How does a small protein grip a helical surface where greasy side chains lie right beside charged and polar ones? It has to cover the first kind without leaving the second cut off from both water and a partner. That is the problem posed by our target, the organic hydroperoxide resistance transcriptional regulator from Myxococcota.

The target sequence: MPTSDAPLEPKLGKTLQFMQLLWELTHALQSLSKRMEGAIGITGPQRLALRIIGRRPGIAAGELSSAMRIHPSTLTGILRRLEERRAVRREPDPDDARRMHLYLASAGKDLDRERSGTVEAAVARAMRQVDARDIEGARRVLRAVIDELAREAGDES

The starting design, a 93-residue minibinder: SDDAEKRAIAEKNTGPAKLMLYMIEFFKGLGIKYGESKSTINEAKRLLAKAQSLMSQIEAELNSGNPNFKLIFDLLDDFFDVDKEFINLVKSA

Backbone model:
């Protein structure tokens, strides 16, 4: 034990400890995201689309854009890129040839199956180690911090 | 073009790196309060100087008339390593 000078202040208070944690989180996310982009070569929205189509084979484009919470015109560009990569394919509805259903194609199945080294896989593993009450508490804290940061930046949240 | 895409990737990484530099500067400023040893203070000064130099080089290259993107990506990797070293210094103090 050092012969400490009184008063000995905590080296980091709650706020500063949380800021350090946010800094560590930012570093971890950016480092992994950079590795993912280099290894996989697809954008976040493209990956989300593949995930949803994989869970709901045959989903219509309108349902997909709603599930992703994006404008249908934005989804059109995403799907075109995924089709060019043979990650997604369209099949006409057997009862209405004007309706198209989306499925993973060969490259998309490979991309959807690739879980090692992804952000969502790491987060999922972490969530399994923590009970639901602590997860909900963390969500409330992060929401409050996000809202206050946006307020200080002048953003309308 | 390939250069436009490389620039977008470089800029996407540089924004978060600037936030990391802010945190390095902020916690180095606090290091006097908890970085009691001369060796800890000197290491913090060394890491901050390196992070600042790397960021200056990244920005100078990004703003040049003919950016060398391979160099920018290598400098960003070095910056992320320095950021991790500083995070570990703060955690161990």
């Amino acid at each position: 034990m050092p012969t400490s000078d009184a008063p000995l202040e905590p080296k980091l208070g709650k706020t500063l400890q949380f800021m350090q944690l946010l800094w560590e989180l930012t570093h971890a996310l950016q480092s992994l995201s950079k590795r993912m982009e280099g290894a996989i070569g697809i954008t976040g929205p493209q990956r989300l689309a593949l995930r949803i189509i994989g869970r709901r084979p045959g989903i219509a484009a309108g349902e997909l854009s709603s599930a992703m919470r994006i404008h249908p015109s934005t989804l059109t560009g995403i799907l075109r890129r995924l089709e060019e990569r043979r990650a997604v394919r369209r099949e006409p509805d057997p009862d209405d040839a004007r309706r198209m259903h989306l499925y993973l194609a060969s490259a998309g199945k490979d991309l959807d199956r690739e879980r090692s080294g992804t952000v969502e896989a790491a987060v999922a593993r972490a969530m399994r180690q923590v009970d639901a009450r602590d997860i909900e508490g963390a969500r409330r804290v992060l929401r409050a911090v996000i809202d206050e940061l946006a307020r200080e930046a002048g953003d309308e949240s | 073009s390939d250069d436009a895409e490389k620039r977008a990737i470089a800029e996407k990484n540089t924004g978060p790196a600037k936030l990391m530099l802010y945190m390095i500067e902020f916690f180095k400023g606090l290091g006097i309060k908890y970085g009691e040893s001369k060796s800890t203070i000197n290491e913090a000064k060394r890491l901050l100087a390196k992070a600042q130099s790397l960021m200056s080089q990244i920005e100078a290259e990004l703003n040049s008339g003919n950016p060398n993107f391979k160099l920018i990506f290598d400098l960003l990797d070095d910056f992320f390593d320095v950021d991790k070293e500083f995070i570990n210094l703060v955690k161990s103090a």

Every structure and every gain or loss in binding here is a computed prediction, with no experiment behind it. At the outset, the binder's first and third helices lie against the target helix bearing W23, H27 and Q30. Each step compares a variant with the running best.

## Step 1: I24T and F86Y

Do I24T and F86Y together make a better binder, a worse one or an equivalent one? A worse one, by prediction, and neither is kept.

Binder I24 in the first helix and F86 in the third both rest against target W23. Threonine and tyrosine each bring a hydroxyl that may suit this greasy cluster poorly. The variant cannot be placed reliably on the target, however, and we cannot divide the blame between the changes.

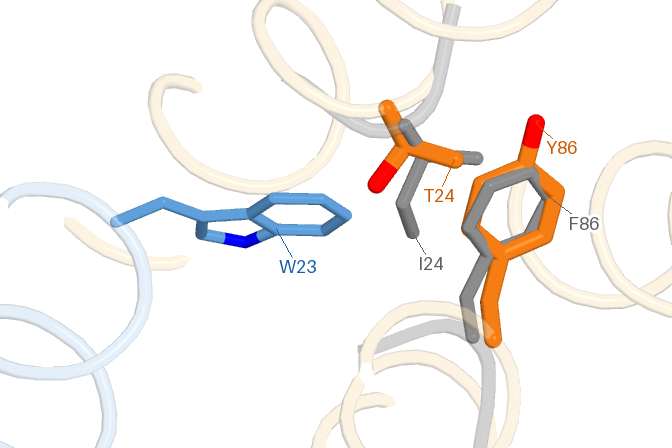
I24T and F86Y laid onto the earlier pose near target W23, with old side chains gray, new ones orange and the target's residues blue. Each close-up shows one of several predicted models, with close polar atoms joined by dashes; the text goes by what most predictions agree on, which may be fewer bonds.

## Step 2: G31L

Does G31L raise, lower or preserve predicted binding? It raises it, and this variant becomes the running best.

Glycine at this first-helix position has no lasting contact, and leucine only grazes target L8. Nearby, though, binder Y34 now settles against L8 and hydrogen-bonds to the backbone of target K11. The benefit may be indirect: leucine favors a helix more than glycine does, and could steady the turn carrying Y34.

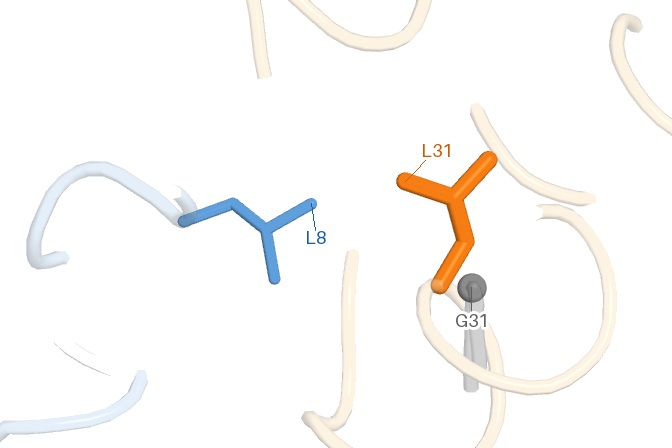
G31L near target L8, with the old binder laid onto the new pose.

## Step 3: F80S

Would you call F80S affinity-enhancing, affinity-reducing or affinity-neutral? It is predicted to be roughly neutral, so F80 stays.

In the binder's third helix, F80 lies against target Q30 and K34, whereas serine just brushes H27 and K34. Elsewhere, binder P16 loses target Q30, while the backbone of binder N13 gains a hydrogen bond to it and binder M23 picks up target M19. These adjustments may offset the missing ring.

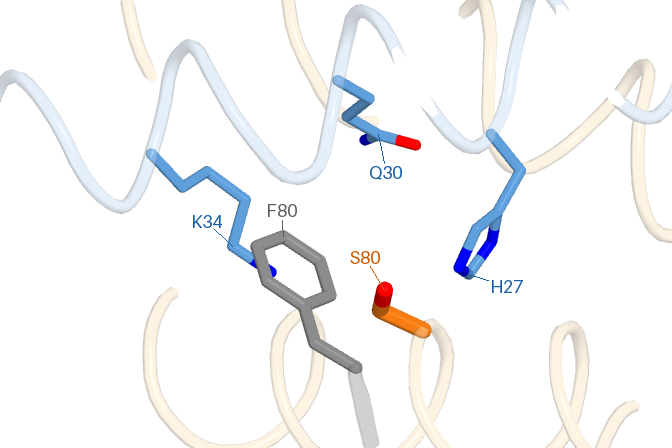
F80S with target H27, Q30 and K34.

## Step 4: G35Q

Can you tell me whether G35Q is better than the running best, worse or the same? Far worse in the prediction, and it is dropped.

Binder G35 sits in the loop after the first helix and has no steady target partner, and the variant yields no trustworthy placement, so contacts offer no explanation. Glycine can adopt backbone angles that strain other residues, and this turn may need them.

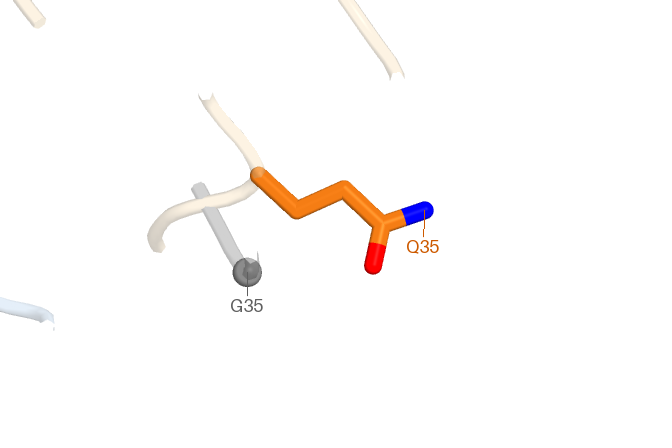
G35Q laid onto the earlier pose, with no target residue near enough to be drawn.

## Step 5: Y34Q and D77R

Suppose we swap in Y34Q and D77R: is that an upgrade for binding? No, it is a predicted downgrade, and both are set aside.

Binder Y34 nestles among target L8, K11 and L12 and bonds to the K11 backbone; glutamine scarcely reaches L12. In the third helix, binder D77 forms a salt bridge with target K34, while arginine, positive like that lysine, finds no stable partner. The binder also shifts on the target. Either loss could account for the result.

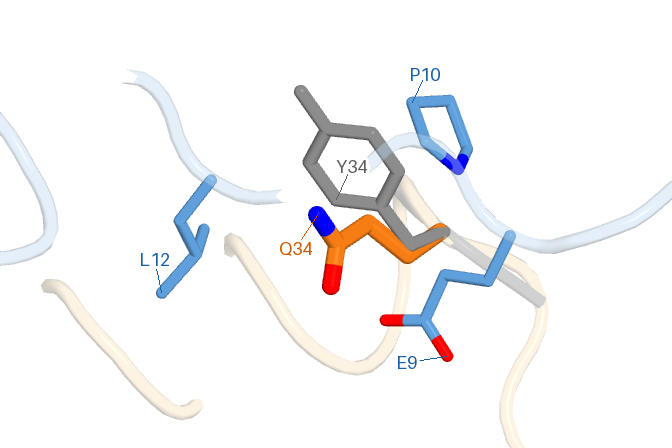
Y34Q near target E9, P10 and L12, with the old binder laid onto the new pose.

## Step 6: A8M

How do you rate A8M: a better binder, a worse one or an equivalent one? Better, as computed, and it is carried forward.

Alanine, early in the binder's first helix, makes no sustained contact. Methionine reaches target P45 and I70, and its long, flexible, nonpolar side chain plausibly covers a hydrophobic patch that a methyl group leaves open.

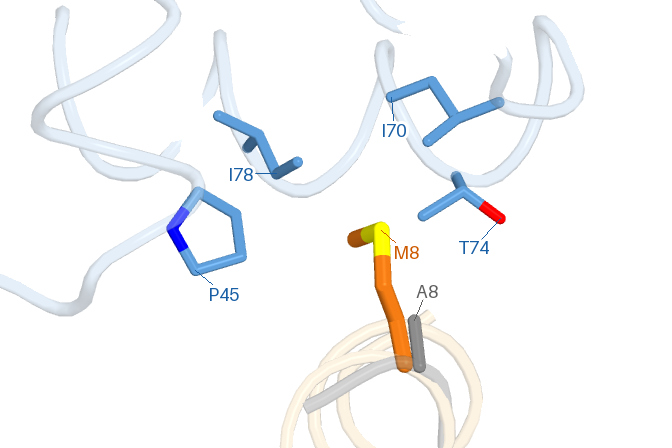
A8M with target P45, I70, T74 and I78, the old binder laid onto the new pose.

## Step 7: M20Q

Should we expect M20Q to raise, lower or preserve binding? The prediction is that it roughly preserves it, and M20 remains.

Midway along the first helix, binder M20 lies across target T26, H27 and Q30. Glutamine keeps T26 and adds a hydrogen bond to the backbone of target W23, while binder F80 takes over from D83 in packing against target H27. Similar length and a partly polar setting may make this an even trade.

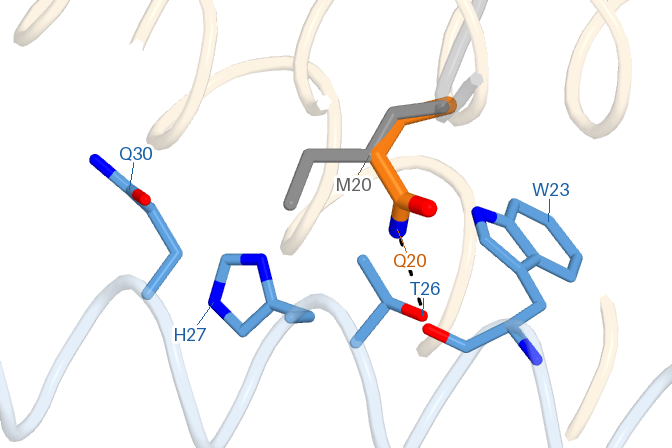
M20Q among target W23, T26, H27 and Q30.

## Step 8: G35N and A93M

Is the pair G35N and A93M affinity-enhancing, affinity-reducing or affinity-neutral? Affinity-reducing, as modelled, so neither goes forward.

At binder position 35, asparagine has no more hold on the target than glycine. At the binder's last position, methionine still touches target L8 but lacks alanine's backbone-to-backbone hydrogen bond with it. Binder Y34 also loses L8. A disturbed turn would agree with step 4, though A93M may contribute too.

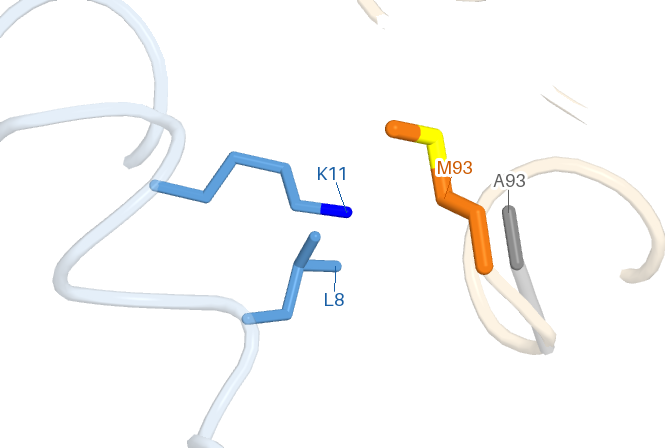
A93M beside target L8 and K11.

## Step 9: K12Q and N13R

Is the variant with K12Q and N13R better than the running best, worse or the same? Its predicted binding is better, and both changes are kept.

Binder K12, in the first helix, pairs with target E37 in the starting design but has no steady partner by now; glutamine there lightly touches target Q30 and P45. Next door, N13 hydrogen-bonds to Q30, whereas arginine forms a salt bridge with E37. That charge pair is an appealing explanation, but neither change is tested alone.

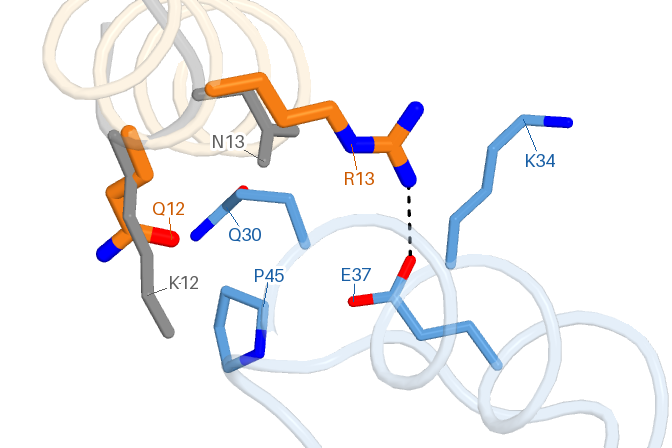
K12Q and N13R with target Q30, K34, E37 and P45.

## Step 10: F26L

If we put in F26L, would binding get an upgrade? No, the prediction is more of a wash, and F26 stays.

From the binder's first helix, F26 presses on target L16 and M19. The smaller leucine only skims them, which suggests that close packing by this ring is dispensable, at least with another nonpolar residue in its place.

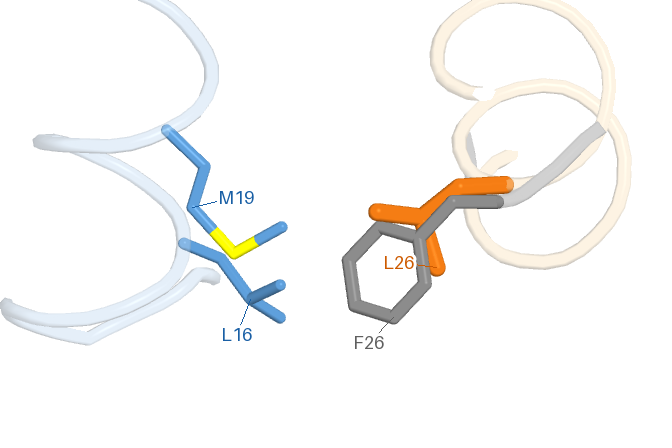
F26L facing target L16 and M19.

## Step 11: E5Y and K91H

With E5Y and K91H, is the binder better, worse or equivalent? It is predicted to be worse, and the running best stands.

Binder E5, in the first helix, hydrogen-bonds to target T43 and Q46, touches I78 and forms a salt bridge with R81. Tyrosine keeps these neighbors but has no charge to offer R81. In the third helix, histidine likewise turns binder K91's salt bridge with target E24 into a hydrogen bond. Two charge pairs go at once, and this step cannot separate their costs.

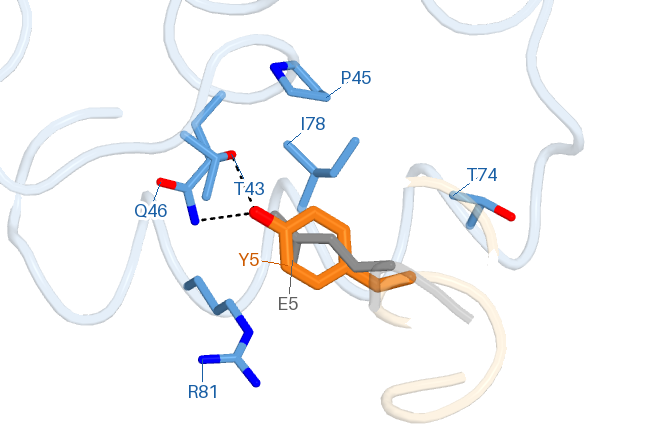
E5Y among target T43, P45, Q46, T74, I78 and R81.

## Step 12: K91Q

Does K91Q alone raise, lower or preserve computed binding? It more or less preserves it, and lysine is retained.

Glutamine at binder position 91 gives up the salt bridge and packing with target E24 in exchange for a hydrogen bond. Since that costs little, suspicion for step 11 falls on E5Y, although glutamine is an imperfect stand-in for histidine.

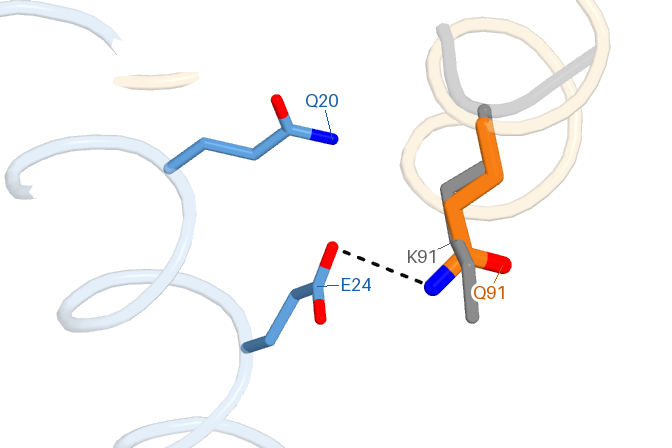
K91Q near target Q20 and E24.

## Step 13: I87R

Where does I87R belong: affinity-enhancing, affinity-reducing or affinity-neutral? It is predicted to reduce affinity sharply, and it is discarded.

Binder I87, in the third helix, fits against target W23, E24 and H27. Arginine keeps W23 and even hydrogen-bonds to H27, but loses E24 despite their opposite charges. Binder I24 gains contact with W23, yet binder K84, K91 and A93 lose their packing against target H27, E24 and L8 respectively. A long, charged side chain here probably unsettles this whole end of the helix.

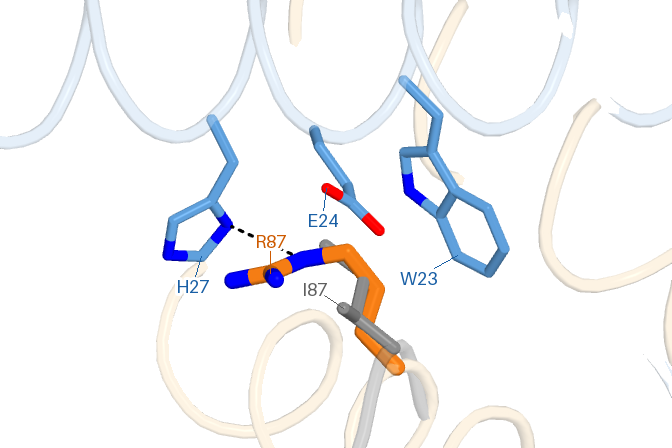
I87R against target W23, E24 and H27.

## Step 14: E36K

Would you say E36K binds better than the running best, worse or the same? About the same, by prediction, so it is not adopted.

In the binder's loop, E36 makes only glancing contact with target S4, L8 and K11. Lysine hydrogen-bonds to the backbone of target A6, but at the rim of an interface such a bond may be worth little more than one to water.

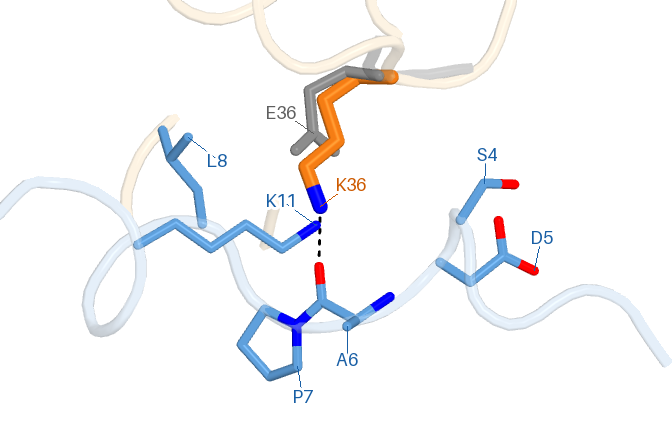
E36K with target S4, D5, A6, P7, L8 and K11.

## Step 15: D2A

Suppose D2A goes in: is that an upgrade? No, modelled binding hardly moves, and D2 stays.

At the tip of the first helix, binder D2 forms a salt bridge with target R81, which alanine can only brush. Binder E5 also pairs with R81 in the running best, so a second acid may be redundant.

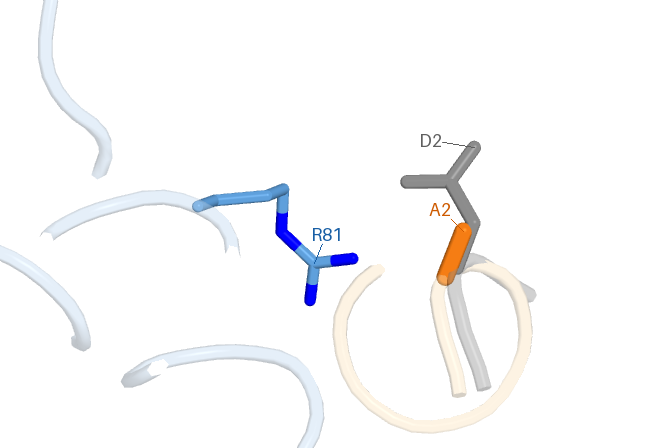
D2A beside target R81.

## Step 16: L30P

Does L30P give a better, worse or equivalent binder? A worse one, according to the prediction, and leucine is kept.

Binder L30 rests on target L16, while proline meets L12 instead. Binder I24 and F27 gain contacts with target W23 and M19 respectively, but binder Y34 loses its bond to the target K11 backbone and binder A93 slips off target L8. Proline lacks the backbone hydrogen that a helix relies on, and probably distorts the end of the first helix.

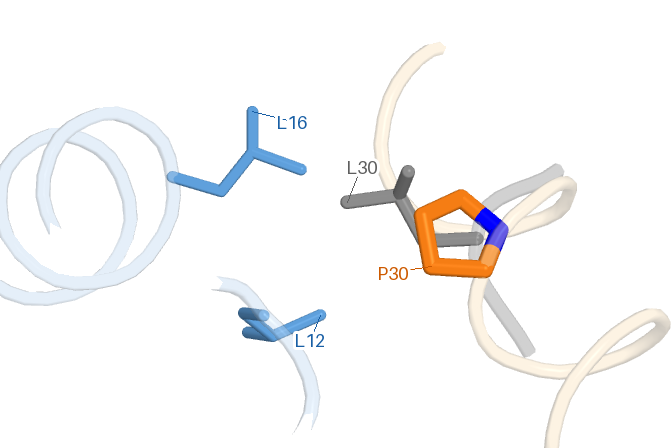
L30P near target L12 and L16.

## What does this target want?

The overall best is the design from step 9, which carries A8M, K12Q, N13R and G31L. It is predicted to bind far better than the start, with a confidently modelled interface.

Its sequence: SDDAEKRMIAEQRTGPAKLMLYMIEFFKGLLIKYGESKSTINEAKRLLAKAQSLMSQIEAELNSGNPNFKLIFDLLDDFFDVDKEFINLVKSA

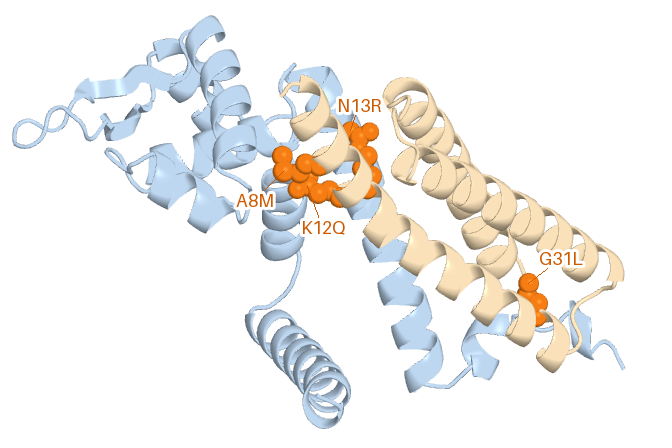
The whole final complex, with the target pale blue, the binder pale orange and side chains that differ from the start as orange spheres.

The predictions favor a nonpolar center, with binder M23, F27, F86, I87 and V90 gathered around target W23. Packing extends in both directions: binder M8 reaches target P45 and I70, while binder L30 and Y34 cover target L16 and the stretch from L8 to L12, apparently helped by a helix-friendly residue at binder position 31.

Around that center, the favored design matches charges, setting binder E5 against target R81, binder R13 against target E37 and binder D77 against target K34, though none of these is tested in isolation. Binder positions 2, 20, 26, 36, 80 and 91 each tolerate the single change tried there.

And what should we avoid? The predictions go most strongly against arginine at binder position 87 and glutamine in place of the loop's G35. They also disfavor proline at position 30, and hydroxyls added together at 24 and 86. On this evidence, the glycine in the turn deserves as much care as the side chains that face the target.